Target, a KaiB family circadian clock protein from Nocardioides sp.: MNHDCAIEPGDQAEVSHQFRLFIAGASPRSARARNNLVRVCDDTVPGDYAIEVVDVLDQPDLAEDFSVLATPLVVRVTPLPPRRAVGDFTDLQRLAAAMDLYRLPQEESTT

Starting design, a minibinder of 90 residues: NDPFDLKELAEKYAPELKAIVKEAWEELYKKTKSKTVKRLLKIPLADAEQAEPEEMYNQFRGLGKYDPLAKEAFEKVREKFRKMYEEMKQ

Co-folded model of the target and the binder:
């Protein structure tokens, strides 16, 4: 419901979890990867994430900066340290583990 | 737009379409002087076994803006697909 975990004011996202999804053109596989990432984020950090889709065919220099050697590739840019995973993410539990995301148990009871 | 239905063509000829694109990519990789195209080709070449023909075709189209050789290579593949489609639809 609420996105209370803002990092900085301005044109930055107000969320704690920022992801970049690198794709090589639109395809059913890149769409699956995006949908699966959204699904995991909705299950684990609802309302506290943003996903930027980067097509390496349009931004080859950014792909080089991130050492993109395969697509789809997701990078959790924040929180640090970064996490990376390659594939279309059909195994949602594996994706969540790779991104250091855990299924939300029920509430944020621990501090 | 393409002069063929790529989804329909791929349903019947996926392995052949992938082979045509992969061969064209390998030739382009050897000939191109564009560092951008060489870097970008490494991604789809590594993924070719897993990729679908539609994905490979669209990736090829996306390389054309970086190198006239890439655009020319893509148009040759597009023409081969068009001919295959005409034969399929006769």
């Amino acid at each position: 419901m609420n996105h209370d975990c803002a990092i900085e004011p301005g044109d930055q996202a107000e969320v704690s979890h920022q992801f970049r999804l690198f794709i090589a053109g639109a395809s059913p596989r890149s769409a699956r990867a995006r949908n699966n990432l959204v699904r995991v984020c909705d299950d684990t950090v609802p309302g506290d994430y943003a996903i930027e889709v980067v097509d390496v065919l349009d931004q080859p220099d950014l792909a080089e900066d991130f050492s993109v050697l395969a697509t789809p590739l997701v990078v959790r840019v924040t929180p640090l340290p970064p996490r990376r995973a390659v594939g279309d993410f059909t195994d949602l539990q594996r994706l969540a583990a790779a991104m250091d995301l855990y299924r939300l148990p029920q509430e944020e009871s621990t501090t | 737009n393409d002069p063929f239905d790529l989804k329909e063509l791929a349903e019947k000829y996926a392995p052949e379409l992938k082979a045509i694109v992969k061969e064209a990519w390998e030739e382009l990789y050897k000939k191109t002087k564009s560092k951008t195209v060489k870097r970008l080709l490494k991604i789809p070449l590594a993924d070719a076994e897993q990729a679908e023909p539609e994905e490979m075709y669209n990736q090829f189209r996306g390389l054309g803006k970086y190198d006239p050789l890439a655009k020319e290579a893509f148009e040759k593949v597009r023409e081969k697909f068009r001919k295959m489609y005409e034969e399929m639809k006769q």

The site on the target combined a largely nonpolar patch (Ala24, Val56, Leu57, Pro60, Val68, Leu69 and Ala70) with polar Ser27 and Thr71, basic Arg29, and acidic Asp58, Asp61 and Glu64. The binder faced it with its second and third helices. All structures and outcomes were computed, and none was measured experimentally. Each round modified the working design, meaning the best obtained so far, and was judged against it.

Round 1 introduced A14G/F60L, in the binder's first and third helices. Neither original residue had a steady contact with the target. If the pair were adopted, the target was predicted to be held far more weakly. No reliable bound arrangement emerged, and damage to the binder's own fold was one possible cause.

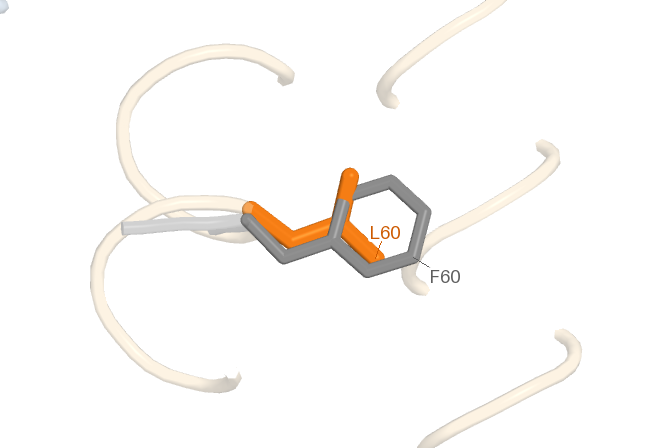
F60L overlaid on the earlier design's pose, with the old side chain gray and the new one orange; target residues, blue in these close-ups, are too distant to appear. Each close-up shows one of several predicted models, with close polar atoms joined by dashes; the discussion ignores those that don't recur across predictions.

Round 2 tested A14G alone, again replacing an alanine away from the interface. It was computed to be roughly neutral for binding and was not retained. Gly14 made no lasting target contact either. This implicated F60L in the preceding loss, alone or together with the glycine, perhaps because the binder's core needed the larger aromatic side chain.

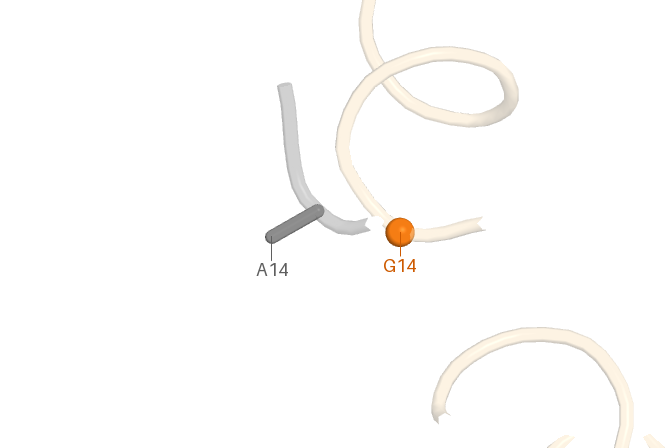
A14G, with no target residue close enough to be drawn.

Round 3 made L63F/K65L in the third helix, where Leu63 grazed the target's Leu57 and Lys65 formed a salt bridge with its Asp58. Predicted affinity weakened sharply, and the complex could not be modelled with confidence. Leucine cannot form that salt bridge, and phenylalanine may have crowded its neighbors, but the effects were not separable.

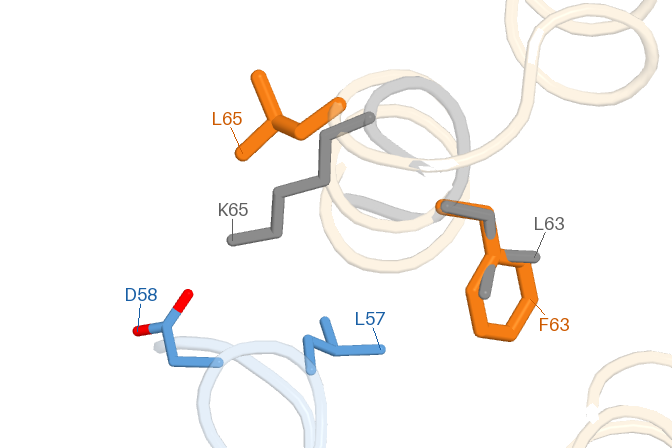
L63F/K65L overlaid on the earlier pose, with target Leu57 and Asp58.

In round 4, S34N altered a binder loop residue with no steady target contact. It amounted to a downgrade in predicted binding. Asn34 also stayed clear of the target, so the contacts offered no explanation.

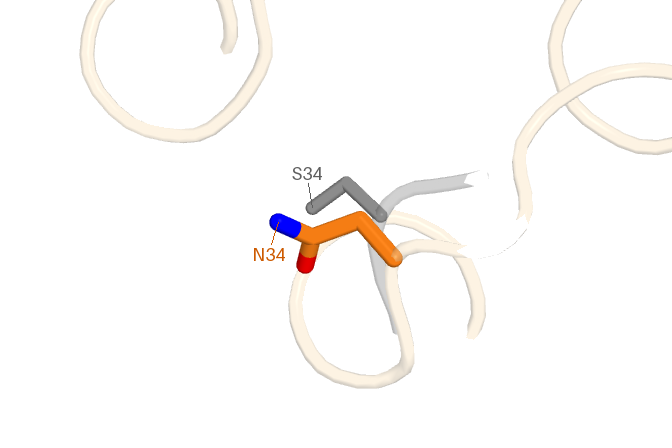
S34N, with no target residue near enough to appear.

Round 5 combined W25Y/Y66R. The binder's Trp25 lay off the interface, whereas its Tyr66 hydrogen-bonded to the backbone of target Leu57 and packed against Leu57 and Pro60. The effect was a steep fall in computed affinity, with no dependable pose. A flexible, charged arginine may have been a poor substitute for a ring on this nonpolar surface, although W25Y could also have contributed.

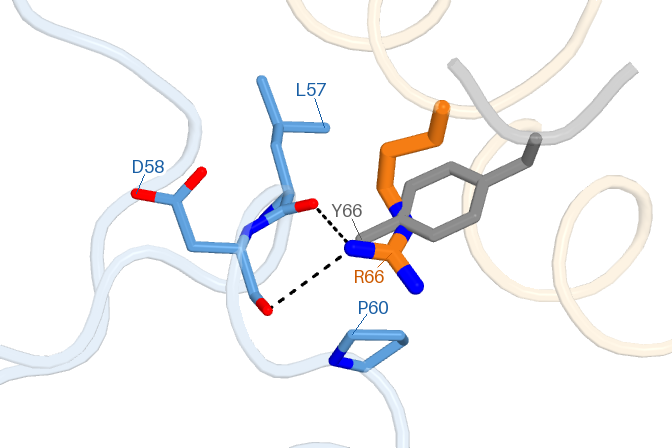
Y66R beside target Leu57, Asp58 and Pro60.

Round 6 introduced W25F/G62A, replacing the same tryptophan and a third-helix glycine that only brushed the target's Leu57. The variant was expected to bind more strongly and became the working design. Phe25 remained off the interface, while Ala62 packed against Leu57. The binder's Asp47 gained packing and hydrogen bonds with target Thr71, although its Leu40 and Tyr66 stopped packing on Leu57. Alanine plausibly steadied the helix and added nonpolar surface, but neither replacement was tested alone.

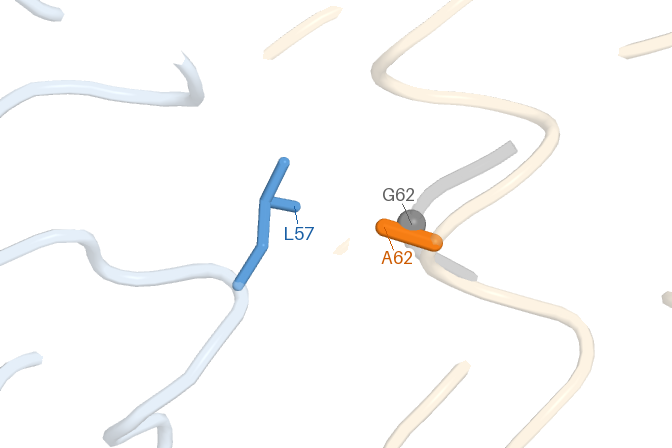
G62A beside target Leu57.

Round 7 made D5P/E52D at two binder loop positions, neither in steady contact with the target. With these replacements the target was predicted to be held more tightly, and both were carried forward. Pro5 made no contact, Asp52 lightly touched the target's Pro28, and the binder's Arg39 gained a hydrogen bond to the backbone of target Pro60. Proline may have stiffened its loop, though these small changes did not clearly account for the gain.

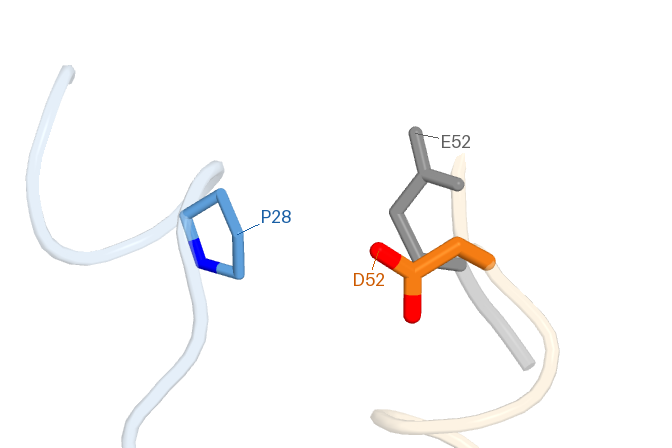
E52D beside target Pro28.

Round 8 tested A51S/Y66R. The binder's Ala51 skimmed target Arg29, and its Tyr66 still engaged the Leu57 backbone and Pro60. The pair was computed to be strongly unfavorable for binding. Nevertheless, Ser51 hydrogen-bonded to Arg29, and Arg66 kept the tyrosine's contacts. Elsewhere, the binder's Leu40 regained Leu57, but its Arg39 lost Pro60 and its Ile43 lost Val68. Both variants containing Y66R had now fared badly, which cast suspicion on it without isolating it.

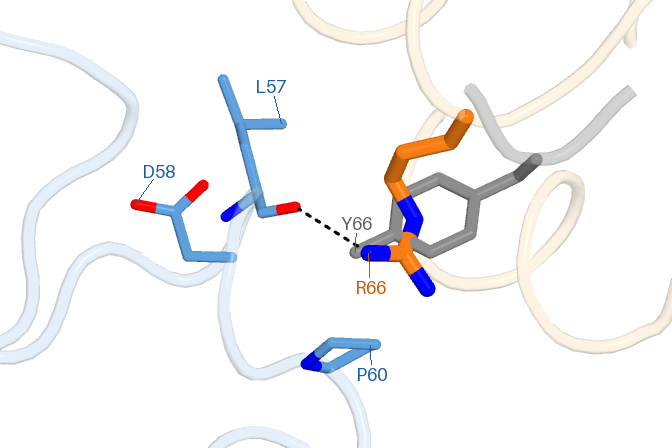
Y66R with target Leu57, Asp58 and Pro60.

Round 9 introduced I43M/E55K. Ile43, in the second helix, lay against the target's Val56, Val68, Leu69, Ala70 and Thr71, while Glu55, in the third, packed on its Ser27 and paired with its Arg29. Modelled affinity weakened greatly, and no trustworthy pose remained. Lysine would be expected to repel Arg29, and methionine may have fitted the patch less well than branched isoleucine.

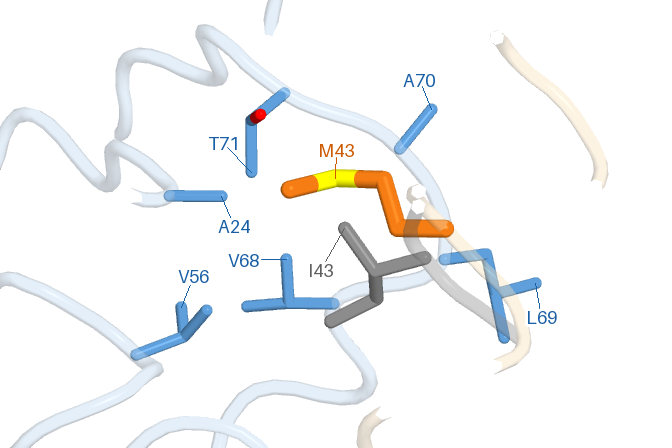
I43M overlaid on the earlier pose, with target Ala24, Val56, Val68, Leu69, Ala70 and Thr71.

In round 10, R39K/E55W replaced that glutamate together with the binder's Arg39, which contacted target Pro60 and formed salt bridges with Asp61 and Glu64. This represented a major downgrade in predicted binding, and the binder's placement was uncertain. Lysine keeps the charge but lacks arginine's broad hydrogen-bonding group, and tryptophan cannot form a salt bridge with Arg29. Loss of the acid at position 55 was a plausible cause shared with the previous round.

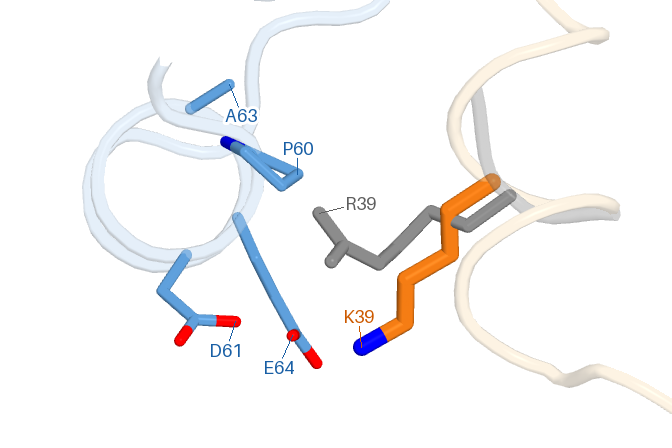
R39K overlaid on the earlier pose, with target Pro60, Asp61, Ala63 and Glu64.

Round 11 made L40S/Q59F. The binder's Leu40 rested on target Val56 and Pro60, and its Gln59 packed against Ala24 and Leu57 while hydrogen-bonding to the Ala24 backbone. Together the replacements lowered computed affinity severely, leaving no credible bound model. Either could have been responsible, since serine removes nonpolar bulk and a phenylalanine side chain cannot supply that hydrogen bond.

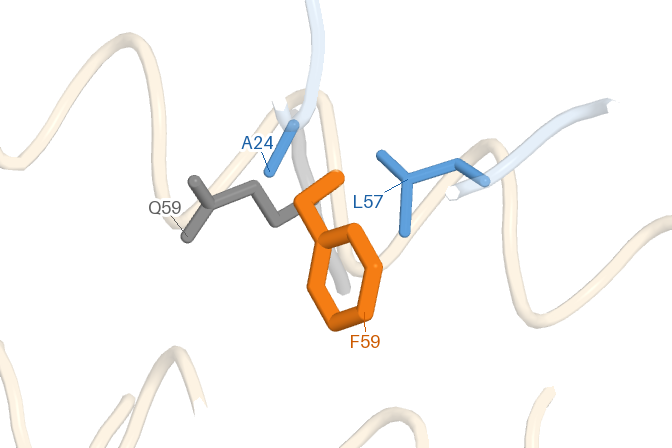
Q59F overlaid on the earlier pose, with target Ala24 and Leu57.

Round 12 tested P44L, at a second-helix proline with no steady target contact. The variant was predicted to bind far more strongly and became the working design. Leu44 packed against the target's Leu57, while the binder's Arg39 lost its contacts with Pro60 and its Ile43 lost Val56. The benefit probably came from covering more of an exposed hydrophobic side chain, and possibly from restoring the helical backbone hydrogen bond that proline cannot donate.

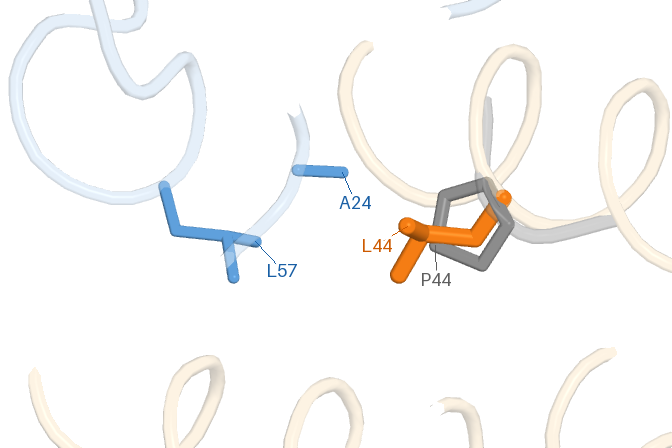
P44L beside target Ala24 and Leu57.

Round 13 combined E27N/D52E. The binder's Glu27 lay off the interface, and its Asp52 made only glancing contact with target Pro28. With both replaced, the target was expected to be held about equally tightly, and the working design was kept. Neither new residue made a steady contact. The touch on Pro28 thus seemed dispensable, hinting that D5P had mattered more in round 7, unless E27N masked a loss here.

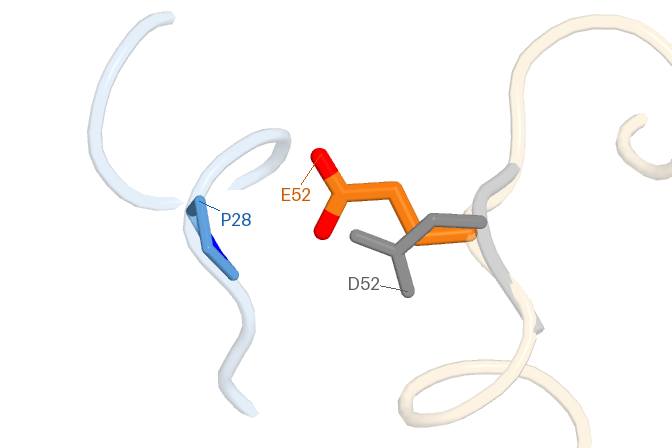
D52E beside target Pro28.

Round 14 introduced Q59N/K65W, replacing the binder's glutamine at target Ala24 and Leu57 and its lysine paired with Asp58. The combination was highly unfavorable for predicted binding. Asn59 kept the backbone hydrogen bond and the Leu57 contact but no longer packed on Ala24, and Trp65 made no lasting contact. The binder's Leu44 also lost Leu57 and its Asp47 lost Ala70, although its Gln50 reached Arg29. Reduced packing and the missing salt bridge probably both contributed.

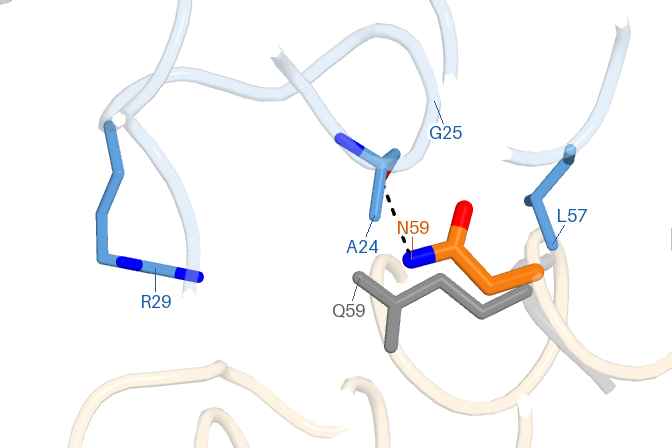
Q59N with target Ala24, Gly25, Arg29 and Leu57.

Round 15 made L40F/D47S in the second helix. Leu40 lay on the target's Val56 and Pro60, while Asp47 formed a salt bridge with its Arg29, hydrogen-bonded to Thr71 and packed against both and Ala70. Computed affinity weakened markedly. Ser47 retained only the bond to the Thr71 backbone. Phe40 extended to Leu57 and the binder's Gln50 engaged Arg29, but its Leu44 lost Leu57 and its Tyr66 lost Pro60. The ring may have displaced useful packing, while serine could not supply the charge.

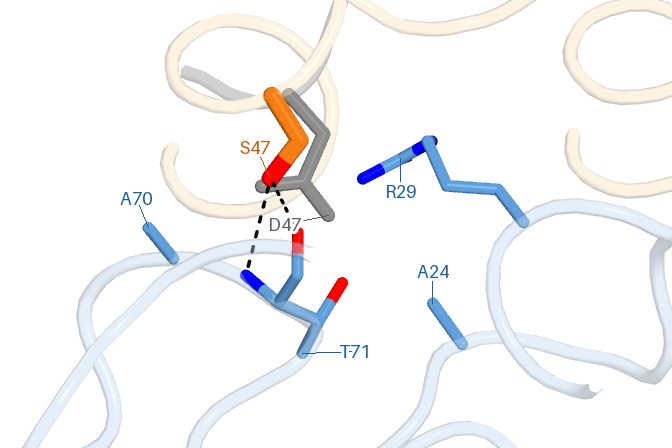
D47S with target Ala24, Arg29, Ala70 and Thr71.

In round 16, K42R/Q50N altered second-helix residues that just reached the target's Leu69 and Arg29, respectively. The change was essentially neutral for predicted binding and was not carried forward. Both new side chains made the same marginal contacts, consistent with peripheral positions that tolerated conservative replacement.

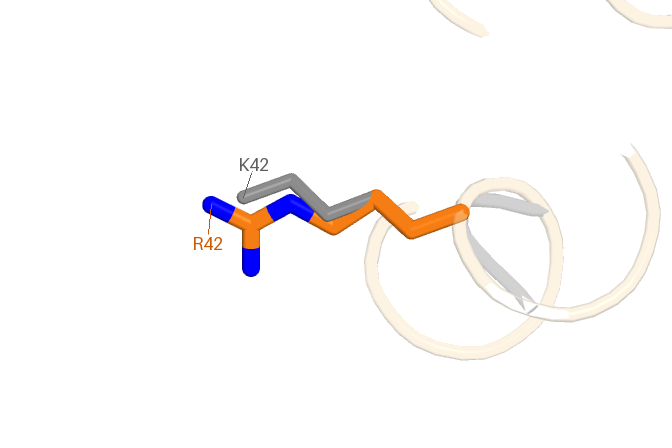
K42R, with no target residue close enough to be shown.

Round 17 tested D47N/A51L, replacing the binder's aspartate at target Arg29, Ala70 and Thr71 and the loop alanine that skimmed Arg29. The pair reduced modelled affinity substantially. Asn47 kept only the Ala70 packing and the bond to the Thr71 backbone. Leu51 packed on Arg29, and the binder's Glu55 lost its salt bridge there while gaining a hydrogen bond to Ser27; Tyr66 regained Leu57. Arg29 was thus left without its acidic partners, a likely cause to which either replacement could have contributed.

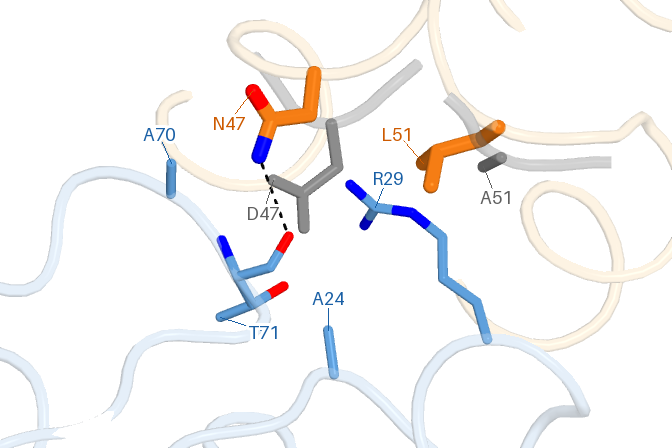
D47N/A51L with target Ala24, Arg29, Ala70 and Thr71.

Round 18 introduced A62R, where the binder's alanine packed against target Leu57. The variant was expected to bind on a par with the working design and was not adopted. Arg62 kept that packing and formed salt bridges with the target's Asp55 and Asp58, but the binder's Leu44 lost Leu57. The gains and the loss may have cancelled, or the exposed salt bridges may have been worth little.

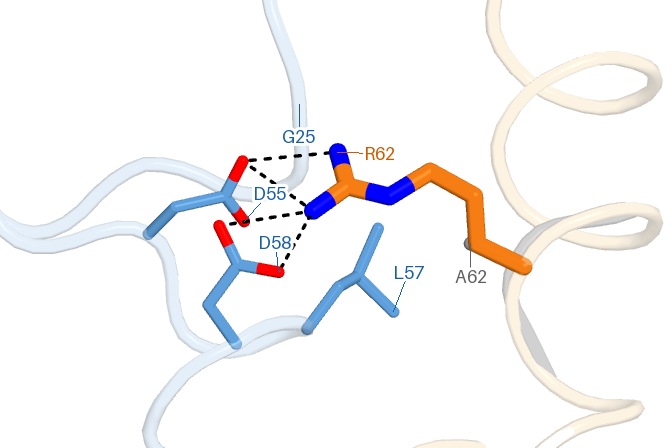
A62R with target Gly25, Asp55, Leu57 and Asp58.

The best design overall carried D5P/W25F/P44L/E52D/G62A. It had a confidently modelled interface and was predicted to bind far better than the starting design.

Final sequence: NDPFPLKELAEKYAPELKAIVKEAFEELYKKTKSKTVKRLLKILLADAEQADPEEMYNQFRALGKYDPLAKEAFEKVREKFRKMYEEMKQ

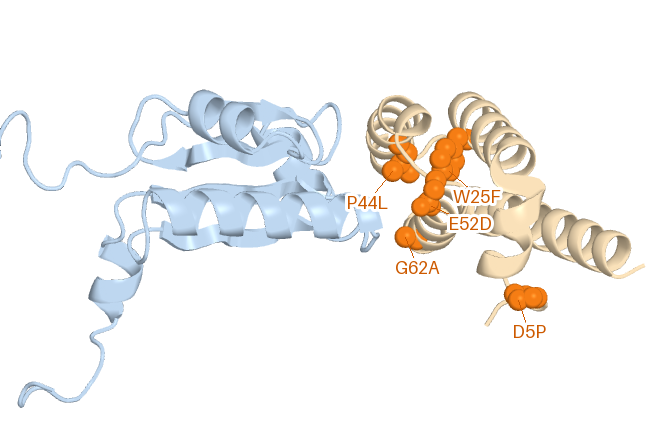
The final complex, with the target pale blue, the binder pale orange and side chains that differ from the start as orange spheres.

The predictions favored a binder that covered the target's nonpolar patch closely and matched the charges around it. The clearest evidence was for leucine in place of proline at binder position 44, against target Leu57. The remaining preferences rested mostly on paired replacements and were less certain. Nonpolar coverage came from the binder's Leu40 on Val56 and Pro60, Ile43 on Val68, Leu69 and Ala70, and Tyr66 on Pro60, with alanine or arginine at position 62 against Leu57. Its Gln59 and Tyr66 also hydrogen-bonded to the target backbone at Ala24 and Leu57. The models favored acids at binder positions 47 and 55 facing Arg29, with Asp47 also bonding to Thr71, and the basic Arg39 and Lys65 facing Glu64 and Asp58. They argued against removing these charges, resizing the side chains at 40, 43 and 59, placing arginine at 66, or assuming that residues off the interface, such as Ser34 and Phe60, could be changed freely.